# Side-chain edits in a minibinder against a plant peptidylprolyl isomerase

The target was a peptidylprolyl isomerase from green plants (Viridiplantae).

Target sequence: MIGLLFGVSSAVTGAFEAEGAGLPPEEKPRLCDNSCEKELLKVPMVTTESGLQYKDIKVGQGPSPPVGFQVAANYVAMVPSGQIFDSSLEKGQVYIFRVGSGQVIKGLDEGILSMKVGGKRRLYIPGSLAFPKGLNSAPGRPRVAPSSPVVFDVSLEYVPGLDIEEE

Starting binder: QTLEEIFEELFEEFLEDFFENADDLSEEAQLRAFFRLNDLIWEMFALYDGGDPDDTYEVNEILARLLRRFKREFRRRRRRR

Predicted starting complex, target first:
């Protein structure tokens, strides 16, 4: 029973620590829920010169992060079938990286440069801008074949040192 | 000697230094620490045997784990008030 008192410790705070964390993978929070999916049908696709495609779910405010700035972002990464292979929401930890520095896949590096803080975007990343060596499967994670396309939902949460209006 | 062992050692030093010198345990302080730790790990990766730039997924996996551990420690220290 007790080992019992797991429910007790998980219910303690008003600032509920488990927004997304601790949920089963199938029910964990998504950046794009069913309502968002319906709205995305109406959003025009943007295709950049690199072949990266995206749809803005929400446009943020202020300037976009300059190349080399650190950002904090949430993401949900999926294979084209919609199966999640990586998620900051599942990990309970935002993704922190320097934009344009090769610390993330090329499609994400490019896709975040035109976002604004508070923005949310679905990136349709062609295989050439994704994982050239692929990703091996792991418990709870499907394999991502070398250079296969992927989809990233990304929410740009914070850019330190950028003079912007935040919520 | 492994990449993970190197990062764990750096993390332990960072953790000790941060909490020894912390003025406050605000969410802003936590975010600043996250950004600082992230930079330190990537700087160390750049020095690690010329680190393969195509292995950035592994670096980010380790970082996610270390940031989660830092978040747990931060929460624990805040509750001790």
């Amino acid at each position: 029973m007790i080992g019992l008192l797991f429910g007790v410790s998980s219910a303690v705070t008003g600032a509920f620590e488990a927004e997304g964390a601790g949920l089963p993978p199938e029910e964990k929070p998504r950046l794009c829920d069913n309502s968002c999916e319906k709205e995305l049908l109406k959003v025009p696709m943007v295709t950049t010169e690199s072949g990266l495609q995206y749809k803005d779910i929400k446009v943020g405010q202020g300037p976009s992060p300059p190349v080399g700035f650190q950002v904090a972002a949430n993401y949900v990464a999926m294979v084209p079938s919609g199966q999640i292979f990586d998620s900051s929401l599942e990990k309970g930890q935002v993704y922190i990286f320097r934009v344009g520095s090769g610390q993330v896949i090329k499609g994400l590096d490019e896709g975040i440069l035109s976002m604004k803080v508070g923005g949310k975007r679905r990136l349709y990343i062609p295989g050439s801008l994704a994982f050239p060596k692929g990703l091996n499967s792991a418990p709870g994670r499907p394999r991502v074949a070398p250079s296969s396309p992927v989809v990233f939902d990304v929410s740009l949460e914070y850019v330190p040192g950028l003079d912007i209006e935040e919520e | 000697q492994t990449l993970e062992e190197i990062f764990e050692e750096l993390f332990e030093e960072f953790l000790e230094d941060f909490f020894e010198n912390a003025d406050d345990l605000s969410e802003e302080a936590q975010l600043r620490a996250f950004f600082r730790l992230n930079d330190l790990i990537w700087e160390m990766f750049a020095l690690y045997d010329g680190g393969d730039p195509d292995d950035t997924y592994e670096v980010n996996e380790i970082l996610a784990r270390l940031l989660r551990r830092f978040k747990r420690e931060f929460r624990r220290r805040r509750r001790r008030r």

All structures were modelled, and every effect on binding is a prediction rather than a measurement.

## Contacts with the target's loops

The first edit, Y57→A in binder helix 3, removed a tyrosine that lay against target F131 and L135 and hydrogen-bonded to R141. It was predicted to loosen the grip of the starting design, which remained the reference for comparison. Alanine only grazed L135, suggesting that a larger side chain was needed to reach this patch.

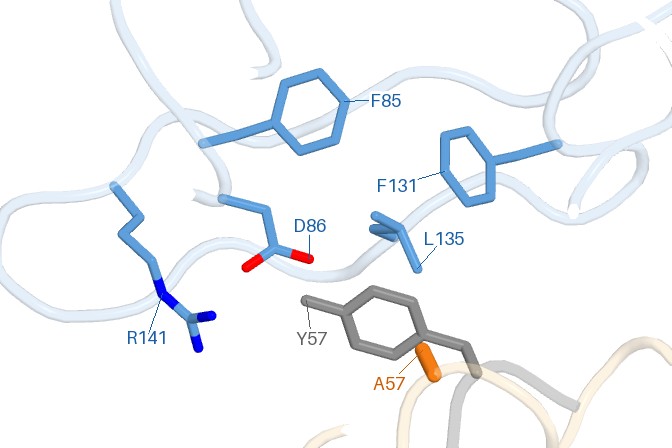
Y57→A beside target F131, L135 and R141, with the old side chain gray, the new one orange and target residues blue. Throughout, dashed lines are the polar contacts of just the one model drawn; the text counts only contacts that most of the models share.

In helix 2, W42→D replaced a tryptophan resting on target Q103. There was reason to expect much weaker binding. No reliable pose emerged, perhaps because a small carboxylate could not replace the broad indole surface.

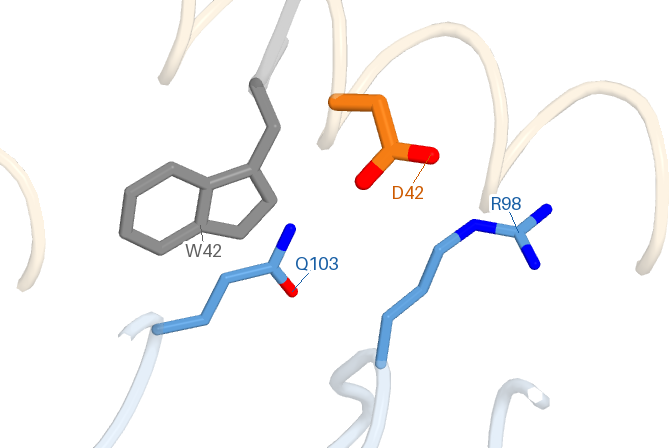
W42→D overlaid on the reference pose, near target R98 and Q103.

T56→N altered a helix 3 threonine that also touched target Q103. The modelled variant looked like an improvement and became the reference. Asparagine kept that contact and added a hydrogen bond to the backbone of target G102, which its longer reach probably allowed.

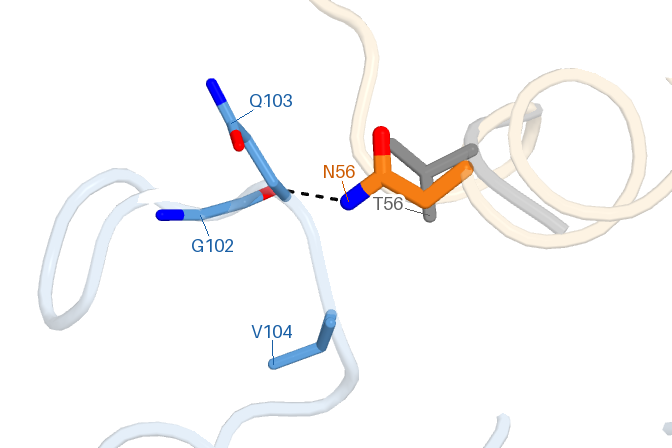
T56→N beside target G102, Q103 and V104.

## Helix 2 and the target's strands

F34→K exchanged a phenylalanine that lay against target I96. Predicted affinity improved, and the edit joined T56→N in the reference. Lysine hydrogen-bonded to target Q93, while binder N56 ceased packing against Q103. A flexible donor apparently suited this partly polar site better than a ring.

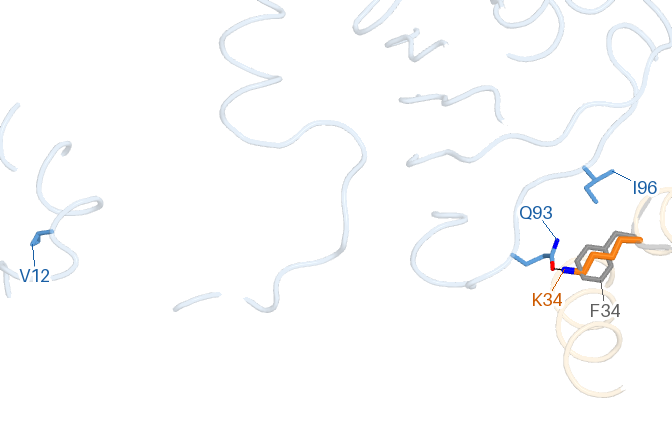
F34→K with target Q93 and I96.

Next door, F35→D replaced a residue that contacted target Q70, V71, I96, Y158 and P160 and bonded to Q70 through its backbone. Introducing it greatly loosened the computed grip. The variant could not be placed with confidence, plausibly because this largely nonpolar patch had lost its aromatic cover and faced a charge instead.

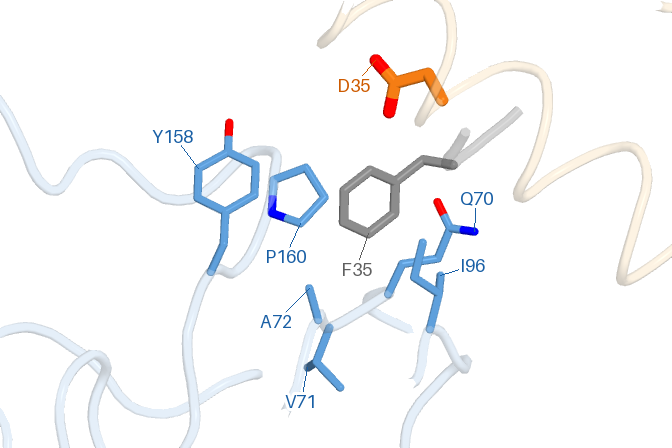
F35→D overlaid on the reference pose, among target Q70, V71, I96, Y158 and P160.

## Helix 3 near target K91, and the binder's N terminus

A64→T enlarged a helix 3 alanine that only brushed target K91 and Q93. Binding was expected to be neither stronger nor weaker, and the reference stood. Threonine fitted more closely against both residues, but this seemingly added little.

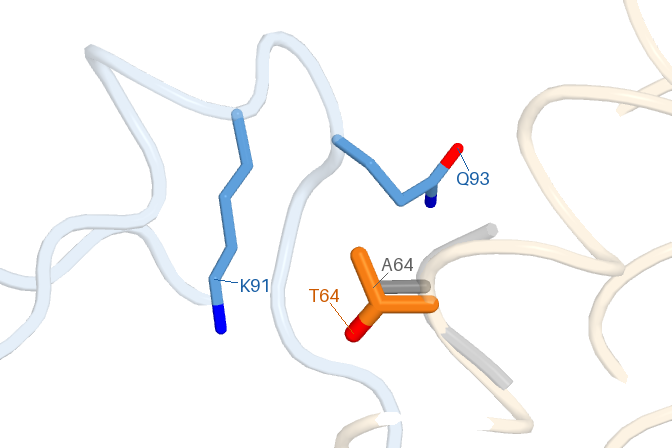
A64→T beside target K91 and Q93.

Q1→M changed the binder's first residue, which had no lasting contact with the target. In the model, this looked like a large step backward. No dependable pose was found, a result the contacts did not explain and a reason to interpret other lost poses cautiously.

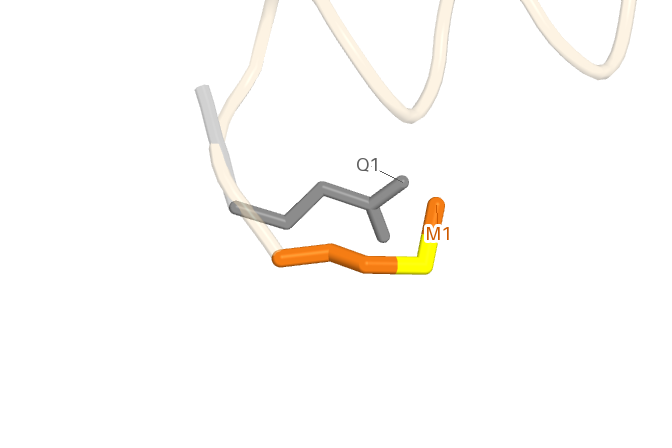
Q1→M overlaid on the reference pose, with no target residue close enough to draw.

A64→Q put a longer side chain in place of the alanine near target K91 and Q93. Predicted affinity was roughly maintained, so alanine stayed. Glutamine hydrogen-bonded to target Y75, K91 and the Q93 backbone and lay against Q93 and Y95. However, binder N60 lost its hydrogen bond to Y95, which may have offset the gains.

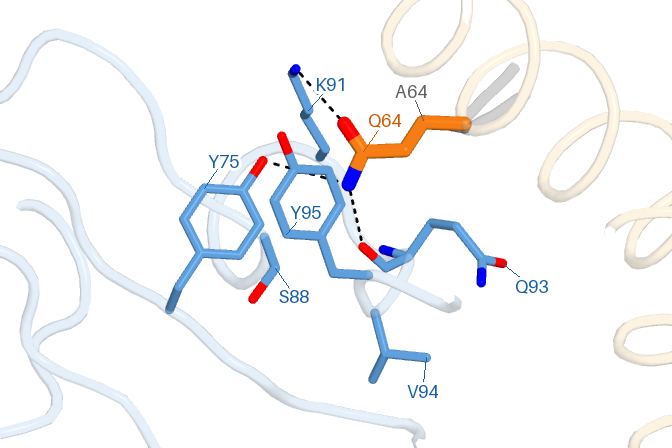
A64→Q among target Y75, K91, Q93 and Y95.

E61→Q neutralized a helix 3 glutamate that formed a salt bridge with target K91 but sat near the like charge of D86. The substitution left the modelled grip essentially unchanged and was not retained. Glutamine hydrogen-bonded to both residues, so relief of the repulsion probably balanced loss of the salt bridge.

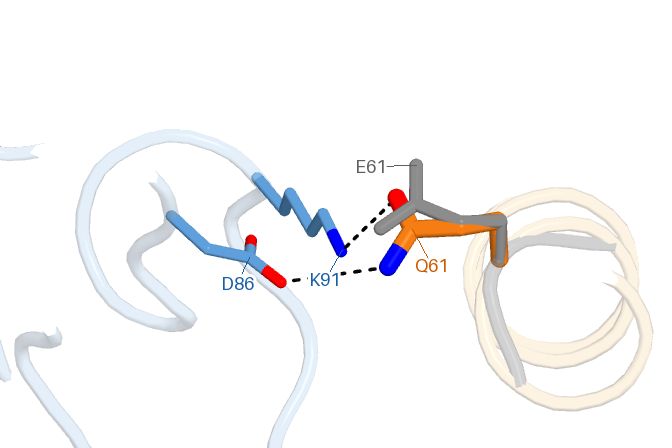
E61→Q beside target D86 and K91, with the old binder overlaid on the new pose.

## Across both interface helices

The next variant combined L31→F, N38→Q and A64→L. Binder L31 had touched target Y158, N38 had rested on I96 and bonded to its backbone, and A64 had skimmed K91 and Q93. Much weaker binding was expected. The model settled on no convincing pose; three larger side chains may have crowded the interface, although none could be blamed individually.

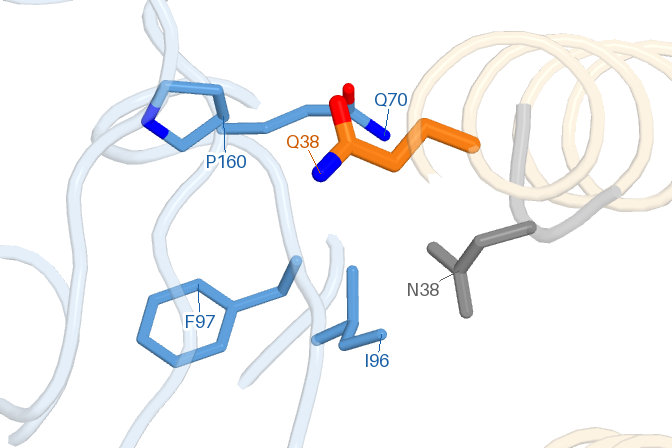
N38→Q overlaid on the reference pose, near target Q70, I96, F97 and P160.

Another variant joined L31→M, R32→A and E61→Q. The leucine had contacted target Y158, the arginine had no regular partner, and the glutamate had paired with K91. Together they looked computationally neutral, and none was kept. Methionine still met Y158, alanine stayed out of contact, and glutamine again bonded to D86 and K91, so comparable contacts probably preserved the fit.

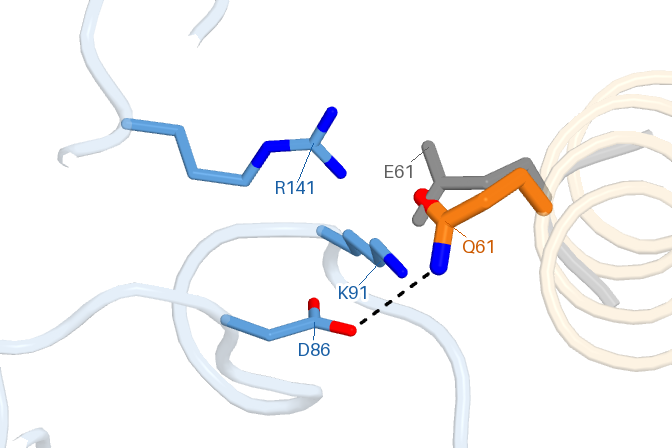
E61→Q with target D86, K91 and R141.

K34→R, N56→D and Y57→R were then made together. In the reference, K34 bonded to target Q93 and N56 to the G102 backbone, while Y57 bonded to D86 and R141 and covered F131 and L135. Predicted affinity worsened sharply, and no trustworthy pose remained. Aspartate lacks asparagine's hydrogen-bond donor, and arginine at 57 would bring positive charge near target R141; either could have contributed.

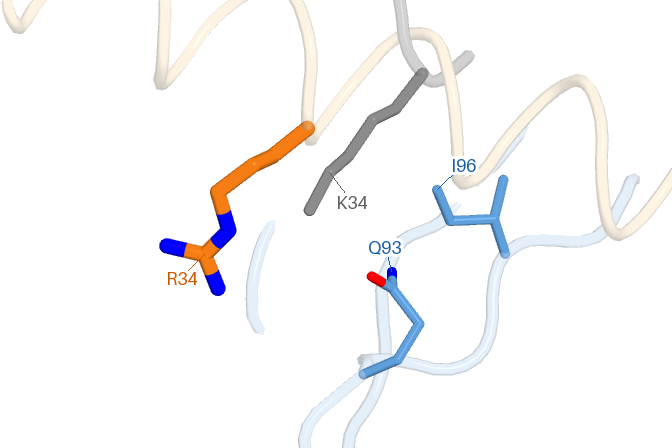
K34→R overlaid on the reference pose, near target Q93 and I96.

F35→G, L67→A and R68→Q shortened three side chains. F35 had covered the patch around target I96 and Y158, L67 had touched Q93, and R68 had contacted Q93 and K91, bonding to the latter's backbone. Applying them greatly weakened the predicted grip. The binder adopted a different pose, with glycine just reaching target F69 and the other two positions out of steady contact. Loss of the F35 ring was a likely contributor, given F35→D, but was not isolated here.

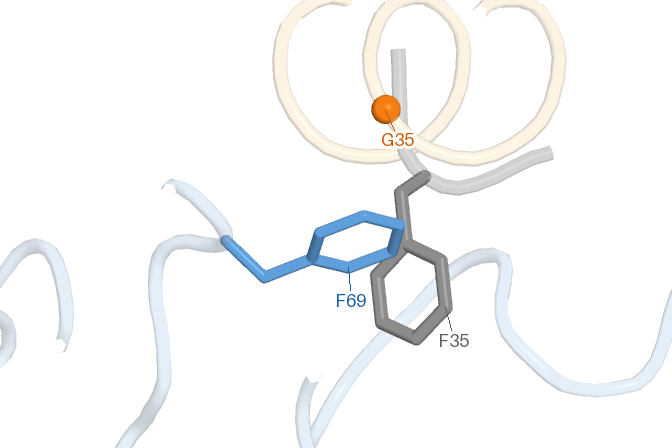
F35→G near target F69, with the old binder overlaid on the new pose.

N56→G, Y57→F and N60→L removed polar groups along helix 3. N56 had bonded to the target's G102 backbone, Y57 to D86 and R141, and N60 to Y95 and the Q103 backbone. There was reason to expect far weaker binding. The pose became uncertain, consistent with the combined loss of these hydrogen bonds, though glycine might also have destabilized the helix.

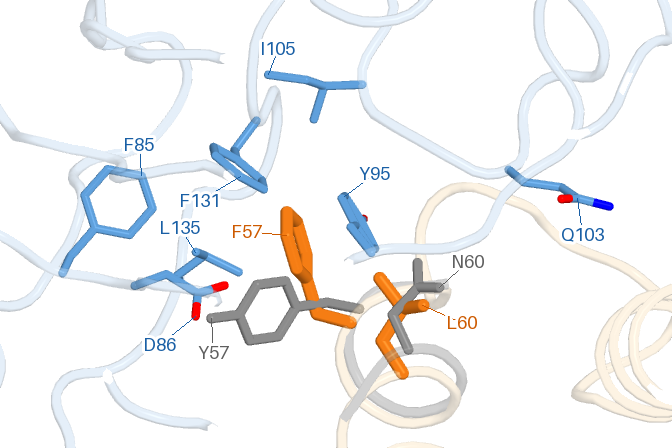
Y57→F and N60→L overlaid on the reference pose, near target D86, Y95, Q103, F131 and L135.

## Around target Q93 and I96

R68→K replaced the helix 3 arginine that lay against target K91 and Q93 and bonded to the K91 backbone. The modelled variant looked about equal to the reference, which kept arginine. Lysine preserved both interactions with K91, suggesting that the lost Q93 contact mattered little.

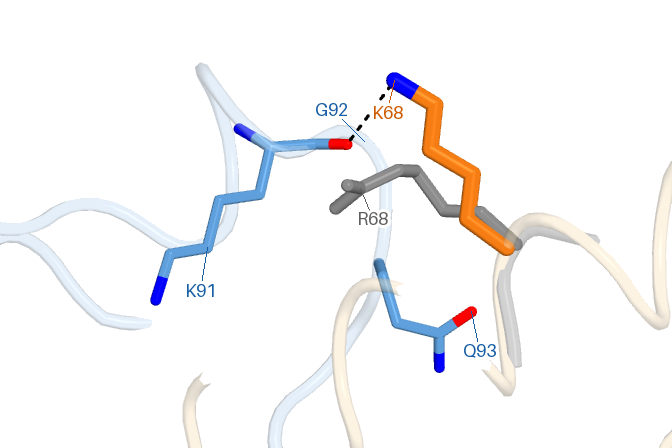
R68→K beside target K91, G92 and Q93.

L67→Q changed the adjacent leucine, which rested on target Q93. Predicted affinity worsened, and leucine was retained. Glutamine still touched Q93 but gained no hydrogen bond, so it may have paid for shedding water without compensation.

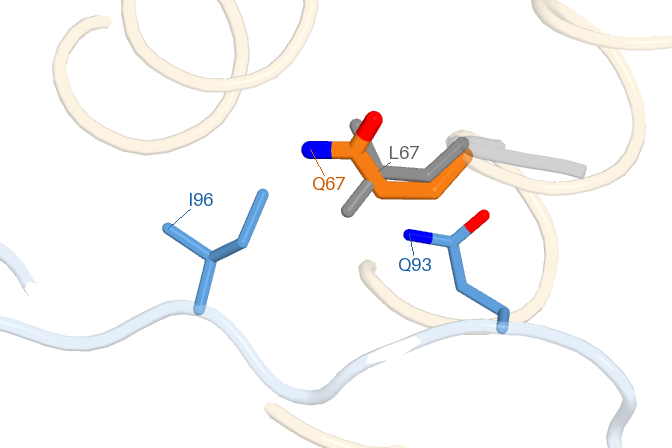
L67→Q near target Q93 and I96.

N38→S, I41→V and A64→Q were introduced together. N38 had engaged target I96 and its backbone, I41 in helix 2 had no persistent contact, and A64 had lightly touched K91 and Q93. Grafting them onto the reference improved its predicted grip, and all three were kept. Serine preserved both I96 interactions, valine stayed out of contact, and glutamine rebuilt its network with target Y75, K91, Q93 and Y95. Binder N60 again lost its bond to Y95, while L67 gained contact with I96. Since A64→Q alone had been neutral, the smaller helix 2 residues may have let the binder seat better, but their contributions were not separated.

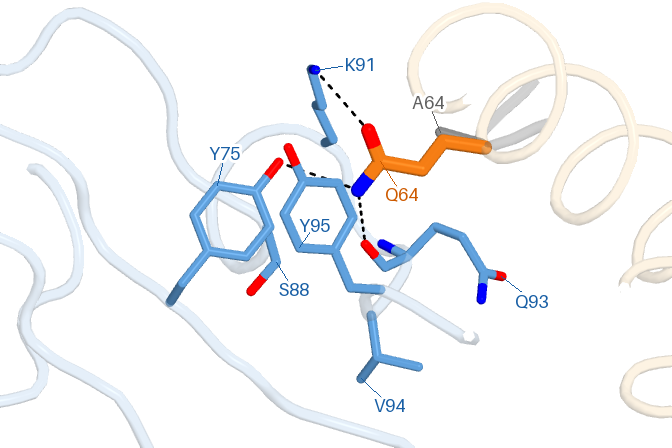
A64→Q with target Y75, K91, Q93 and Y95.

## The interface as a whole

That last variant was the best overall. It carried F34→K, N38→S, I41→V, T56→N and A64→Q, had a confidently modelled interface, and was predicted to bind far better than the starting design.

Final binder: QTLEEIFEELFEEFLEDFFENADDLSEEAQLRAKFRLSDLVWEMFALYDGGDPDDNYEVNEILQRLLRRFKREFRRRRRRR

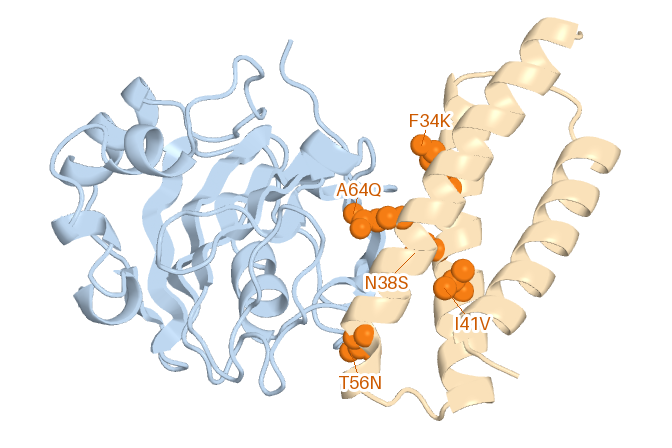
The final complex, with the target pale blue, the binder pale orange and side chains that differ from the start as orange spheres.

The predictions favored large aromatic residues at three binder positions: F35 over target V71, I96, Y158 and P160, W42 against Q103, and Y57 against F131 and L135. Around them, they favored polar groups able to form hydrogen bonds, with K34 reaching target Q93, and S38, N56 and N60 meeting the backbone at I96, G102 and Q103, respectively. Binder D39 and D54 formed salt bridges with target R98 and K133, but were never varied.

Position 67 preferred leucine to glutamine. Position 61 tolerated glutamate or glutamine, 68 arginine or lysine, and 64 alanine, threonine or glutamine, the last appearing in a gain only alongside S38 and V41. The models argued against replacing the three aromatics with small or charged residues, enlarging 31, 38 and 64 together, or stripping the polar groups from 56, 57 and 60 at once.